# Designing a minibinder against a DUF5405 domain-containing protein

The target, a DUF5405 domain-containing protein: MRVSINSSYSVLALESNEPGKPQKLALEKSGWQEIDGVREQVPVTMAVYDSRILLIRDLASDVIGQLVFRGQMNNVTSFVAETRRIAELAEFALLELAKSQAKNG

The starting binder: SERENALRFLRSIVEDAREYKEELINNEDLSVEEKKEKFSSEWSDVIYFIDLIVRFFPDDSELEDAKEEFLSIFEEFMSL

Predicted starting complex, target first:
């Protein structure tokens, strides 16, 4: 089960043969590549987590890092606003994922 | 370059920290302990991220100097 955070990121519940274990979460990032002259999005797993907090921290670091490296992050107010915004999107996606799993369970 | 943009970011954060410190010092509604907790809690993600950036560019003295300047501001405030 995959839920989008935004156009570039998604979370995925990893299904396994381990019914007694806590669900693992994959954070995925969309990339672009050219296949036969056509631009195509390719999902890439960034990491797998047992902790929602660590997933959100790594996501925020990646989002903010890209803004900094592109010269698009210039002050602490923007840092806080963007960190909060992406964390809220991620928390919403994680709640939708949890609701989906509970209904199917 | 990414390194130059990172340095610009860190230097801007240092200036923001100085402004934040001055605003907190002048706040008459908060105790010293409340001011310390507010600075620490609101800037913990920034502190973590500054360390992450500096470690991404190892052996860069300018980035390390900016981080040390930030930490000096933070430590001075926490010593009040």
């Amino acid at each position: 089960m995959r839920v989008s955070i935004n156009s570039s990121y998604s979370v995925l519940a990893l299904e396994s043969n381990e019914p007694g274990k806590p669900q693992k979460l994959a954070l995925e990032k969309s990339g672009w590549q050219e296949i036969d002259g056509v631009r195509e999005q390719v999902p890439v797993t960034m990491a797998v987590y047992d902790s929602r907090i660590l997933l959100i921290r790594d996501l925020a670091s990646d989002v903010i890092g890209q803004l900094v490296f592109r010269g698009q992050m210039n002050n602490v107010t923007s840092f806080v606003a963007e960190t909060r915004r992406i964390a809220e999107l991620a928390e919403f996606a994680l709640l939708e994922l949890a609701k989906s799993q509970a209904k199917n369970g | 370059s990414e390194r130059e943009n990172a340095l610009r970011f860190l230097r801007s954060i240092v200036e923001d920290a100085r402004e934040y410190k001055e605003e907190l010092i002048n706040n008459e509604d908060l105790s010293v302990e409340e001011k310390k907790e507010k600075f620490s809690s609101e800037w913990s993600d920034v502190i973590y991220f500054i360390d992450l950036i500096v470690r991404f560019f190892p052996d860069d003295s300018e980035l390390e100097d900016a981080k040390e300047e930030f930490l000096s501001i933070f430590e001075e405030f926490m010593s009040l």

All the structures and binding outcomes here come from computation, and none has been measured.

## Helix 1 and the target's Phe69

What happens with glutamine in place of the binder's Asn5?

Prediction: a large loss against the starting design, which remains the incumbent (the best design so far). Asn5 hydrogen-bonds to the backbone of target Phe69 and rests against Phe69 and Gly71. With glutamine, the binder cannot be placed reliably, suggesting that one extra methylene spoils a closely spaced fit.

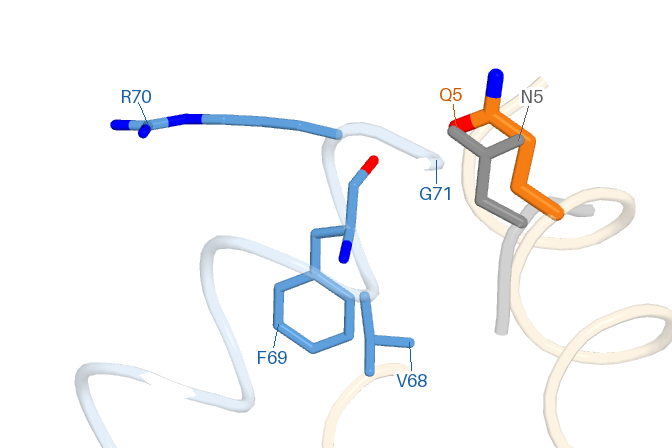
Glutamine in place of Asn5, overlaid on the earlier pose near target Val68, Phe69, Arg70 and Gly71, with the old side chain gray, the new one orange and the target blue. The close-ups each come from a single predicted structure, whose polar contacts are dashed; the text goes by what most predictions agree on, which may be fewer bonds.

What about phenylalanine in place of Asn5, serine in place of Phe9, glycine in place of Asp16 and valine in place of Phe57?

Prediction: this candidate is strongly disfavored. The original residues supply hydrogen bonds to the target backbone at Phe69 and Val76, and aromatic contacts with Val68, Phe69 and Met73. Without them no dependable pose emerges, though no single mutation can be blamed.

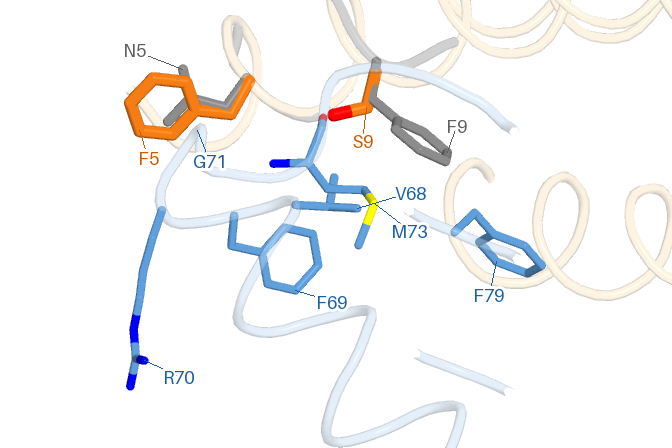
Phenylalanine in place of Asn5 and serine in place of Phe9, overlaid on the earlier pose near target Val68, Phe69, Met73 and neighbors.

Does lysine in place of Glu15 matter?

Prediction: the mutation is neutral and is not kept. Neither side chain stays in contact with the target, which probably explains why reversing the charge is tolerated.

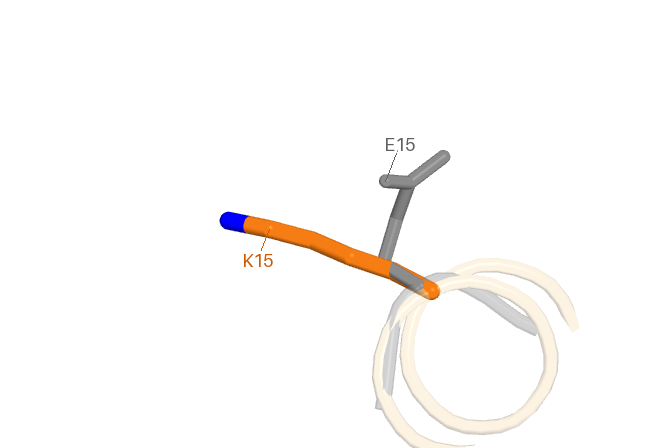
Lysine in place of Glu15, with no target residue close enough to draw.

## The target's hydrophobic patch and Asn74 loop

How does the binder fare with leucine in place of Ala6, isoleucine in place of Val46, asparagine in place of Phe49 and isoleucine in place of Phe56?

Prediction: the set is expected to hurt badly. In the incumbent, Ala6 grazes target Val68 and Phe69, Val46 meets Phe79, Phe56 meets Phe69, and Phe49 covers Ser61, Ile64, Gly65, Val68 and Phe79. Reshaping so much nonpolar surface may be why the candidate's pose is uncertain.

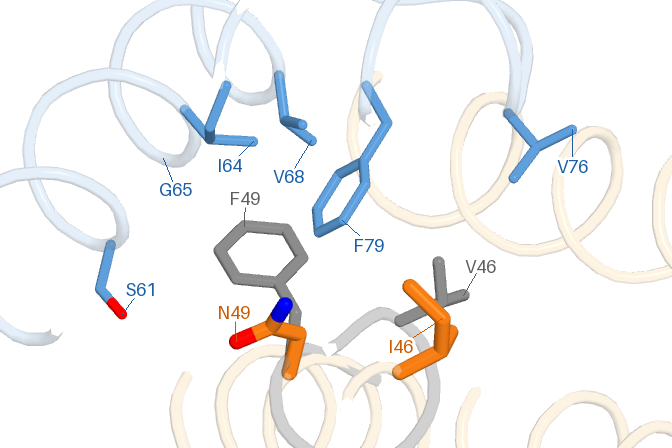
Asparagine in place of Phe49 and isoleucine in place of Val46, overlaid on the earlier pose near target Ile64, Val68, Phe79 and neighbors.

What follows from leucine in place of Glu2, phenylalanine in place of Ser12, leucine in place of Asp16 and asparagine in place of Asp45?

Prediction: a large loss, with no trustworthy pose. Glu2 originally touches target Phe69, and Asp45 touches Phe79. Ser12 and Asp16 hydrogen-bond to the backbone of target Asn74 and Val76. Hydrocarbon side chains cannot make those bonds, a plausible but unisolated cause.

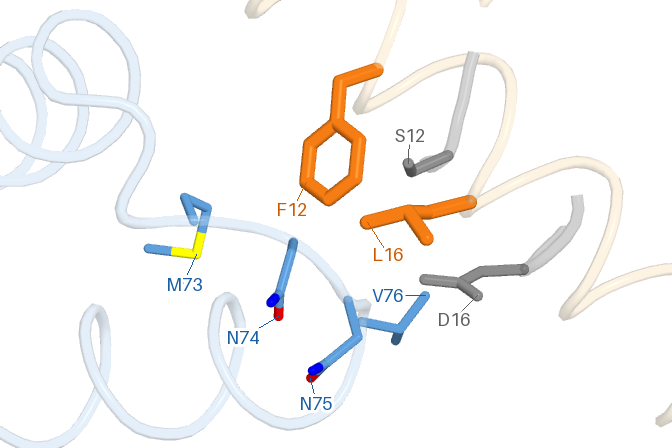
Leucine in place of Asp16 and phenylalanine in place of Ser12, near target Met73, Asn74, Asn75 and Val76.

What does leucine in place of Phe49 do alone?

Prediction: it is strongly deleterious. The ring's broad contact, from target Ser61 to Phe79, gives way to an uncertain binding mode. Hydrophobicity alone appears insufficient here, and branched leucine may fit this patch poorly.

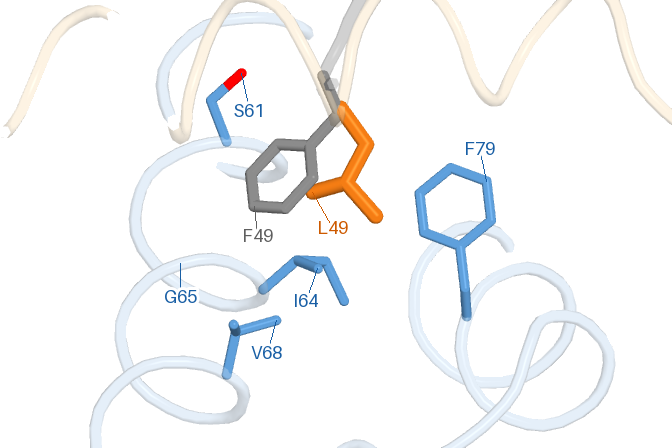
Leucine in place of Phe49, near target Ser61, Ile64, Gly65, Val68 and Phe79.

## Helix 1 beside Asn74 and Phe69

And histidine in place of Ser12?

Prediction: the calculation disfavors it. Histidine keeps the hydrogen bond to the backbone of target Asn74 and also leans against that residue. The contacts do not explain the loss, although the ring may be too bulky beside this loop.

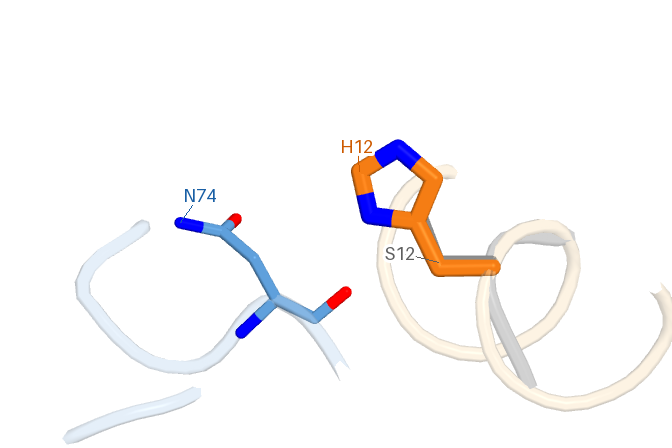
Histidine in place of Ser12, beside target Asn74.

What is the effect of valine in place of Glu2?

Prediction: essentially none, so the incumbent stands. Valine touches target Phe69 as glutamate does, and binder Ile53 gains a contact with the same ring, to no evident benefit.

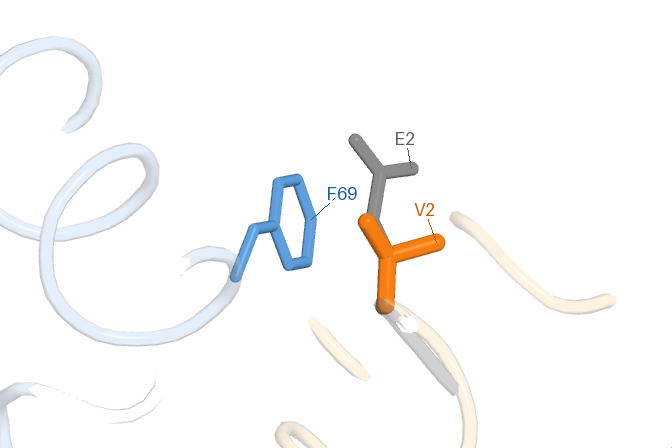
Valine in place of Glu2, beside target Phe69.

What about lysine in place of Glu2?

Prediction: a gain, and this candidate becomes the incumbent. Lysine keeps the contact with target Phe69, and binder Ile53 again reaches that ring. Since valine does the same, these contacts cannot explain the gain. Lysine's positive charge or long, flexible chain may suit an aromatic neighbor.

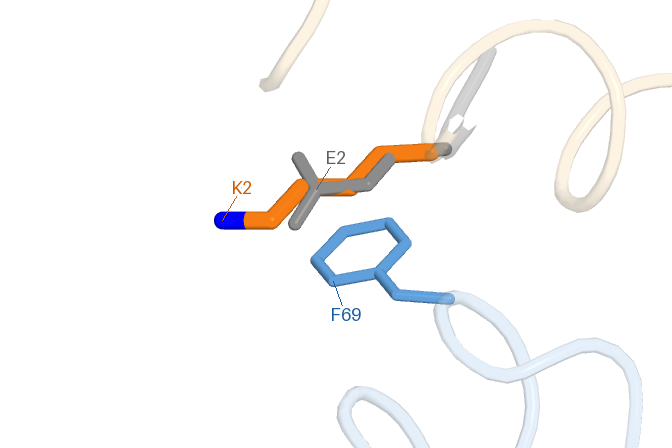
Lysine in place of Glu2, beside target Phe69.

## Helix 2 and its surroundings

With Lys2 carried forward, does alanine in place of Asp51 change anything?

Prediction: no appreciable change, and Asp51 stays. Neither residue makes a lasting target contact, so the charge seems to contribute little.

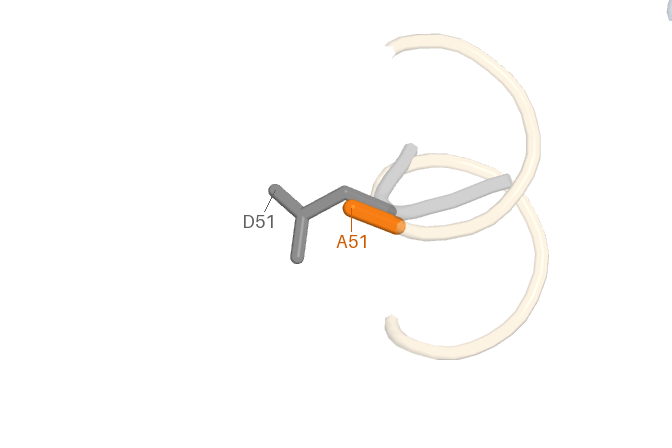
Alanine in place of Asp51, with no target residue close enough to draw.

What comes of lysine in place of Asp16, tryptophan in place of Val46, aspartate in place of Tyr48 and asparagine in place of Phe49?

Prediction: the combination is expected to hurt greatly. It alters the residue that hydrogen-bonds to target Val76, along with those touching Phe79, Arg57 and the patch around Ile64. The binder no longer settles into a reliable pose, and the individual effects cannot be separated.

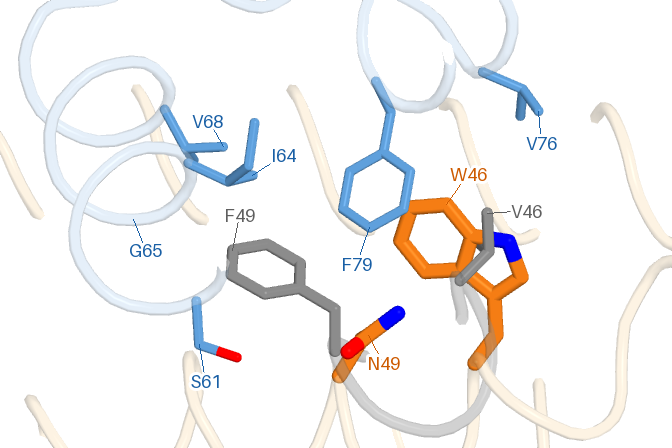
Asparagine in place of Phe49 and tryptophan in place of Val46, near target Ile64, Val68, Val76, Phe79 and neighbors.

How does phenylalanine in place of Val46 fare?

Prediction: a large loss. The ring keeps valine's contact with target Phe79 and adds Val76. However, binder Ile13 and Asp16 lose target Asn75, and binder Asp45 loses Phe79. The extra bulk probably pushes neighboring residues off the target.

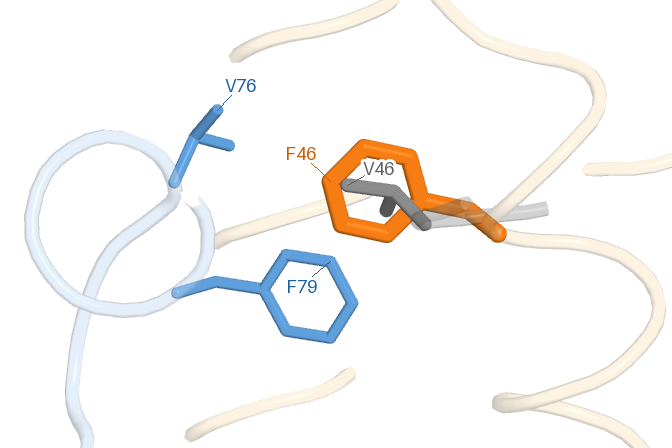
Phenylalanine in place of Val46, near target Val76 and Phe79.

What happens with aspartate in place of Tyr48 alone?

Prediction: it is neutral and is not adopted. Tyrosine lies against target Arg57, whereas the shorter aspartate holds no consistent contact despite its complementary charge. That interaction appears dispensable in this incumbent.

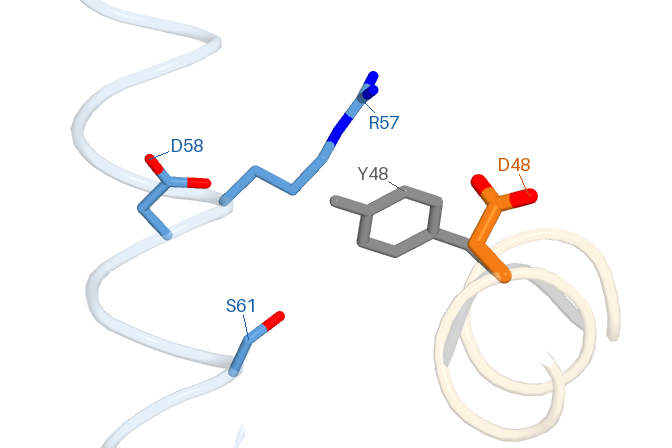
Aspartate in place of Tyr48, near target Arg57, Asp58 and Ser61.

What about asparagine in place of Ser12, alanine in place of Tyr20, phenylalanine in place of Trp43 and serine in place of Phe49?

Prediction: the set is beneficial, and all four mutations pass into the new incumbent. Asn12 hydrogen-bonds to the backbone of target Asn74, which Ser12 only brushes in the Lys2 design. Phe43 retains tryptophan's contact with target Val76, and position 20 stays clear of the interface. Ser49 gives up most of the ring's contacts, just skimming target Ser61, Ile64 and Phe79.

Elsewhere, binder Phe9 gains target Asn74, Glu42 gains Val76 and Tyr48 hydrogen-bonds to Asp58, while Asp16 loses Asn75. The binder may be seating itself differently, but no one mutation can take the credit.

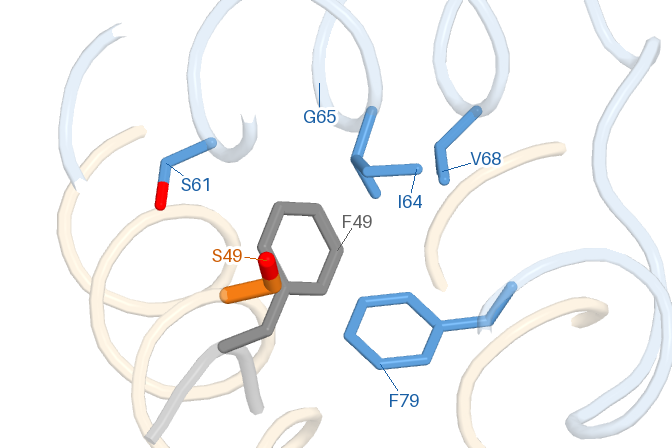
Serine in place of Phe49, near target Ser61, Ile64, Gly65, Val68 and Phe79.

What results from tryptophan in place of Glu42, phenylalanine in place of Val46, methionine in place of Phe56 and tyrosine in place of Phe57?

Prediction: the calculation strongly disfavors this candidate. Trp42 loses glutamate's contact with target Val76, while Phe46 touches Val76 as well as Phe79. Met56 keeps target Phe69 and binder Ala6 gains it, but Tyr57 hardly reaches it. Binder Tyr48 loses a hydrogen bond to target Arg57. Phe46 is a likely contributor, given its earlier result alone.

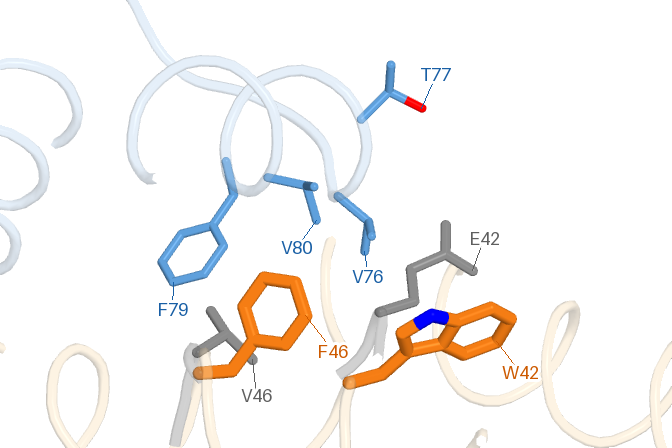
Phenylalanine in place of Val46 and tryptophan in place of Glu42, near target Val76, Thr77, Phe79 and Val80.

And leucine in place of Glu42?

Prediction: little difference, so Glu42 stays. Glutamate rests against target Val76, while leucine only grazes Val76 and Val80, perhaps too lightly for its hydrophobicity to help.

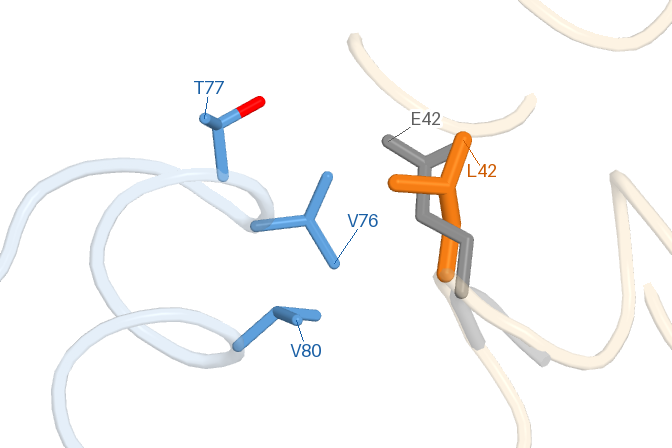
Leucine in place of Glu42, near target Val76, Thr77 and Val80.

Does tyrosine in place of Phe56 make a difference?

Prediction: the mutation is neutral, and the incumbent is retained. Both rings lie against target Phe69, and the added hydroxyl finds no new partner on the target.

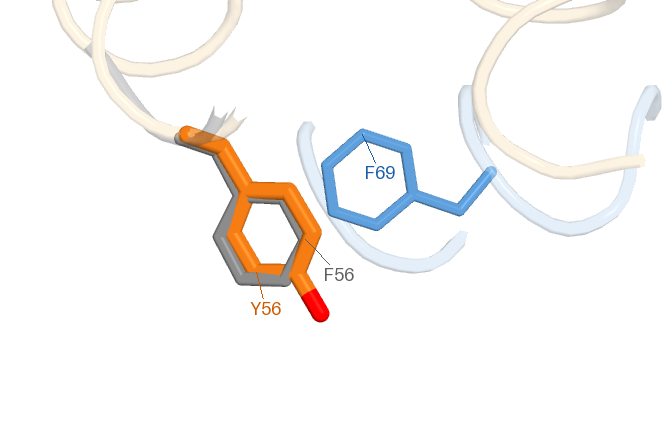
Tyrosine in place of Phe56, beside target Phe69.

## The whole interface

The best design carries Lys2, Asn12, Ala20, Phe43 and Ser49. It is predicted to bind better than the starting design, with a confidently modelled interface.

Its sequence: SKRENALRFLRNIVEDAREAKEELINNEDLSVEEKKEKFSSEFSDVIYSIDLIVRFFPDDSELEDAKEEFLSIFEEFMSL

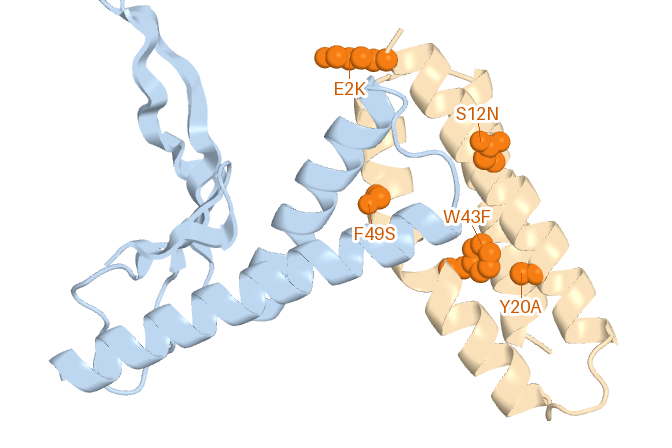
The final complex, with the target pale blue, the binder pale orange and side chains that differ from the start as orange spheres.

The predictions favor compact polar side chains along the target's exposed backbone: binder Asn5 at Phe69, Asn12 at Asn74 and Asp16 at Val76. Binder Arg8 adds a hydrogen bond to Asn74.

The favored design also covers the target's nonpolar residues. Binder Lys2, Phe57 and an aromatic at position 56 surround Phe69. Phe9 and Ile53 meet Val68, Ile13 and Phe43 meet Val76, and a small Val46 meets Phe79. At the edge, binder Tyr48 hydrogen-bonds to target Arg57 and Asp58, though an earlier incumbent tolerates its replacement.

The predictions argue against glutamine at binder position 5, histidine at 12, phenylalanine at 46 and leucine at 49. Serine at 49 is favored only as part of its combination, being untested alone. Additional contacts do not by themselves bring a predicted gain.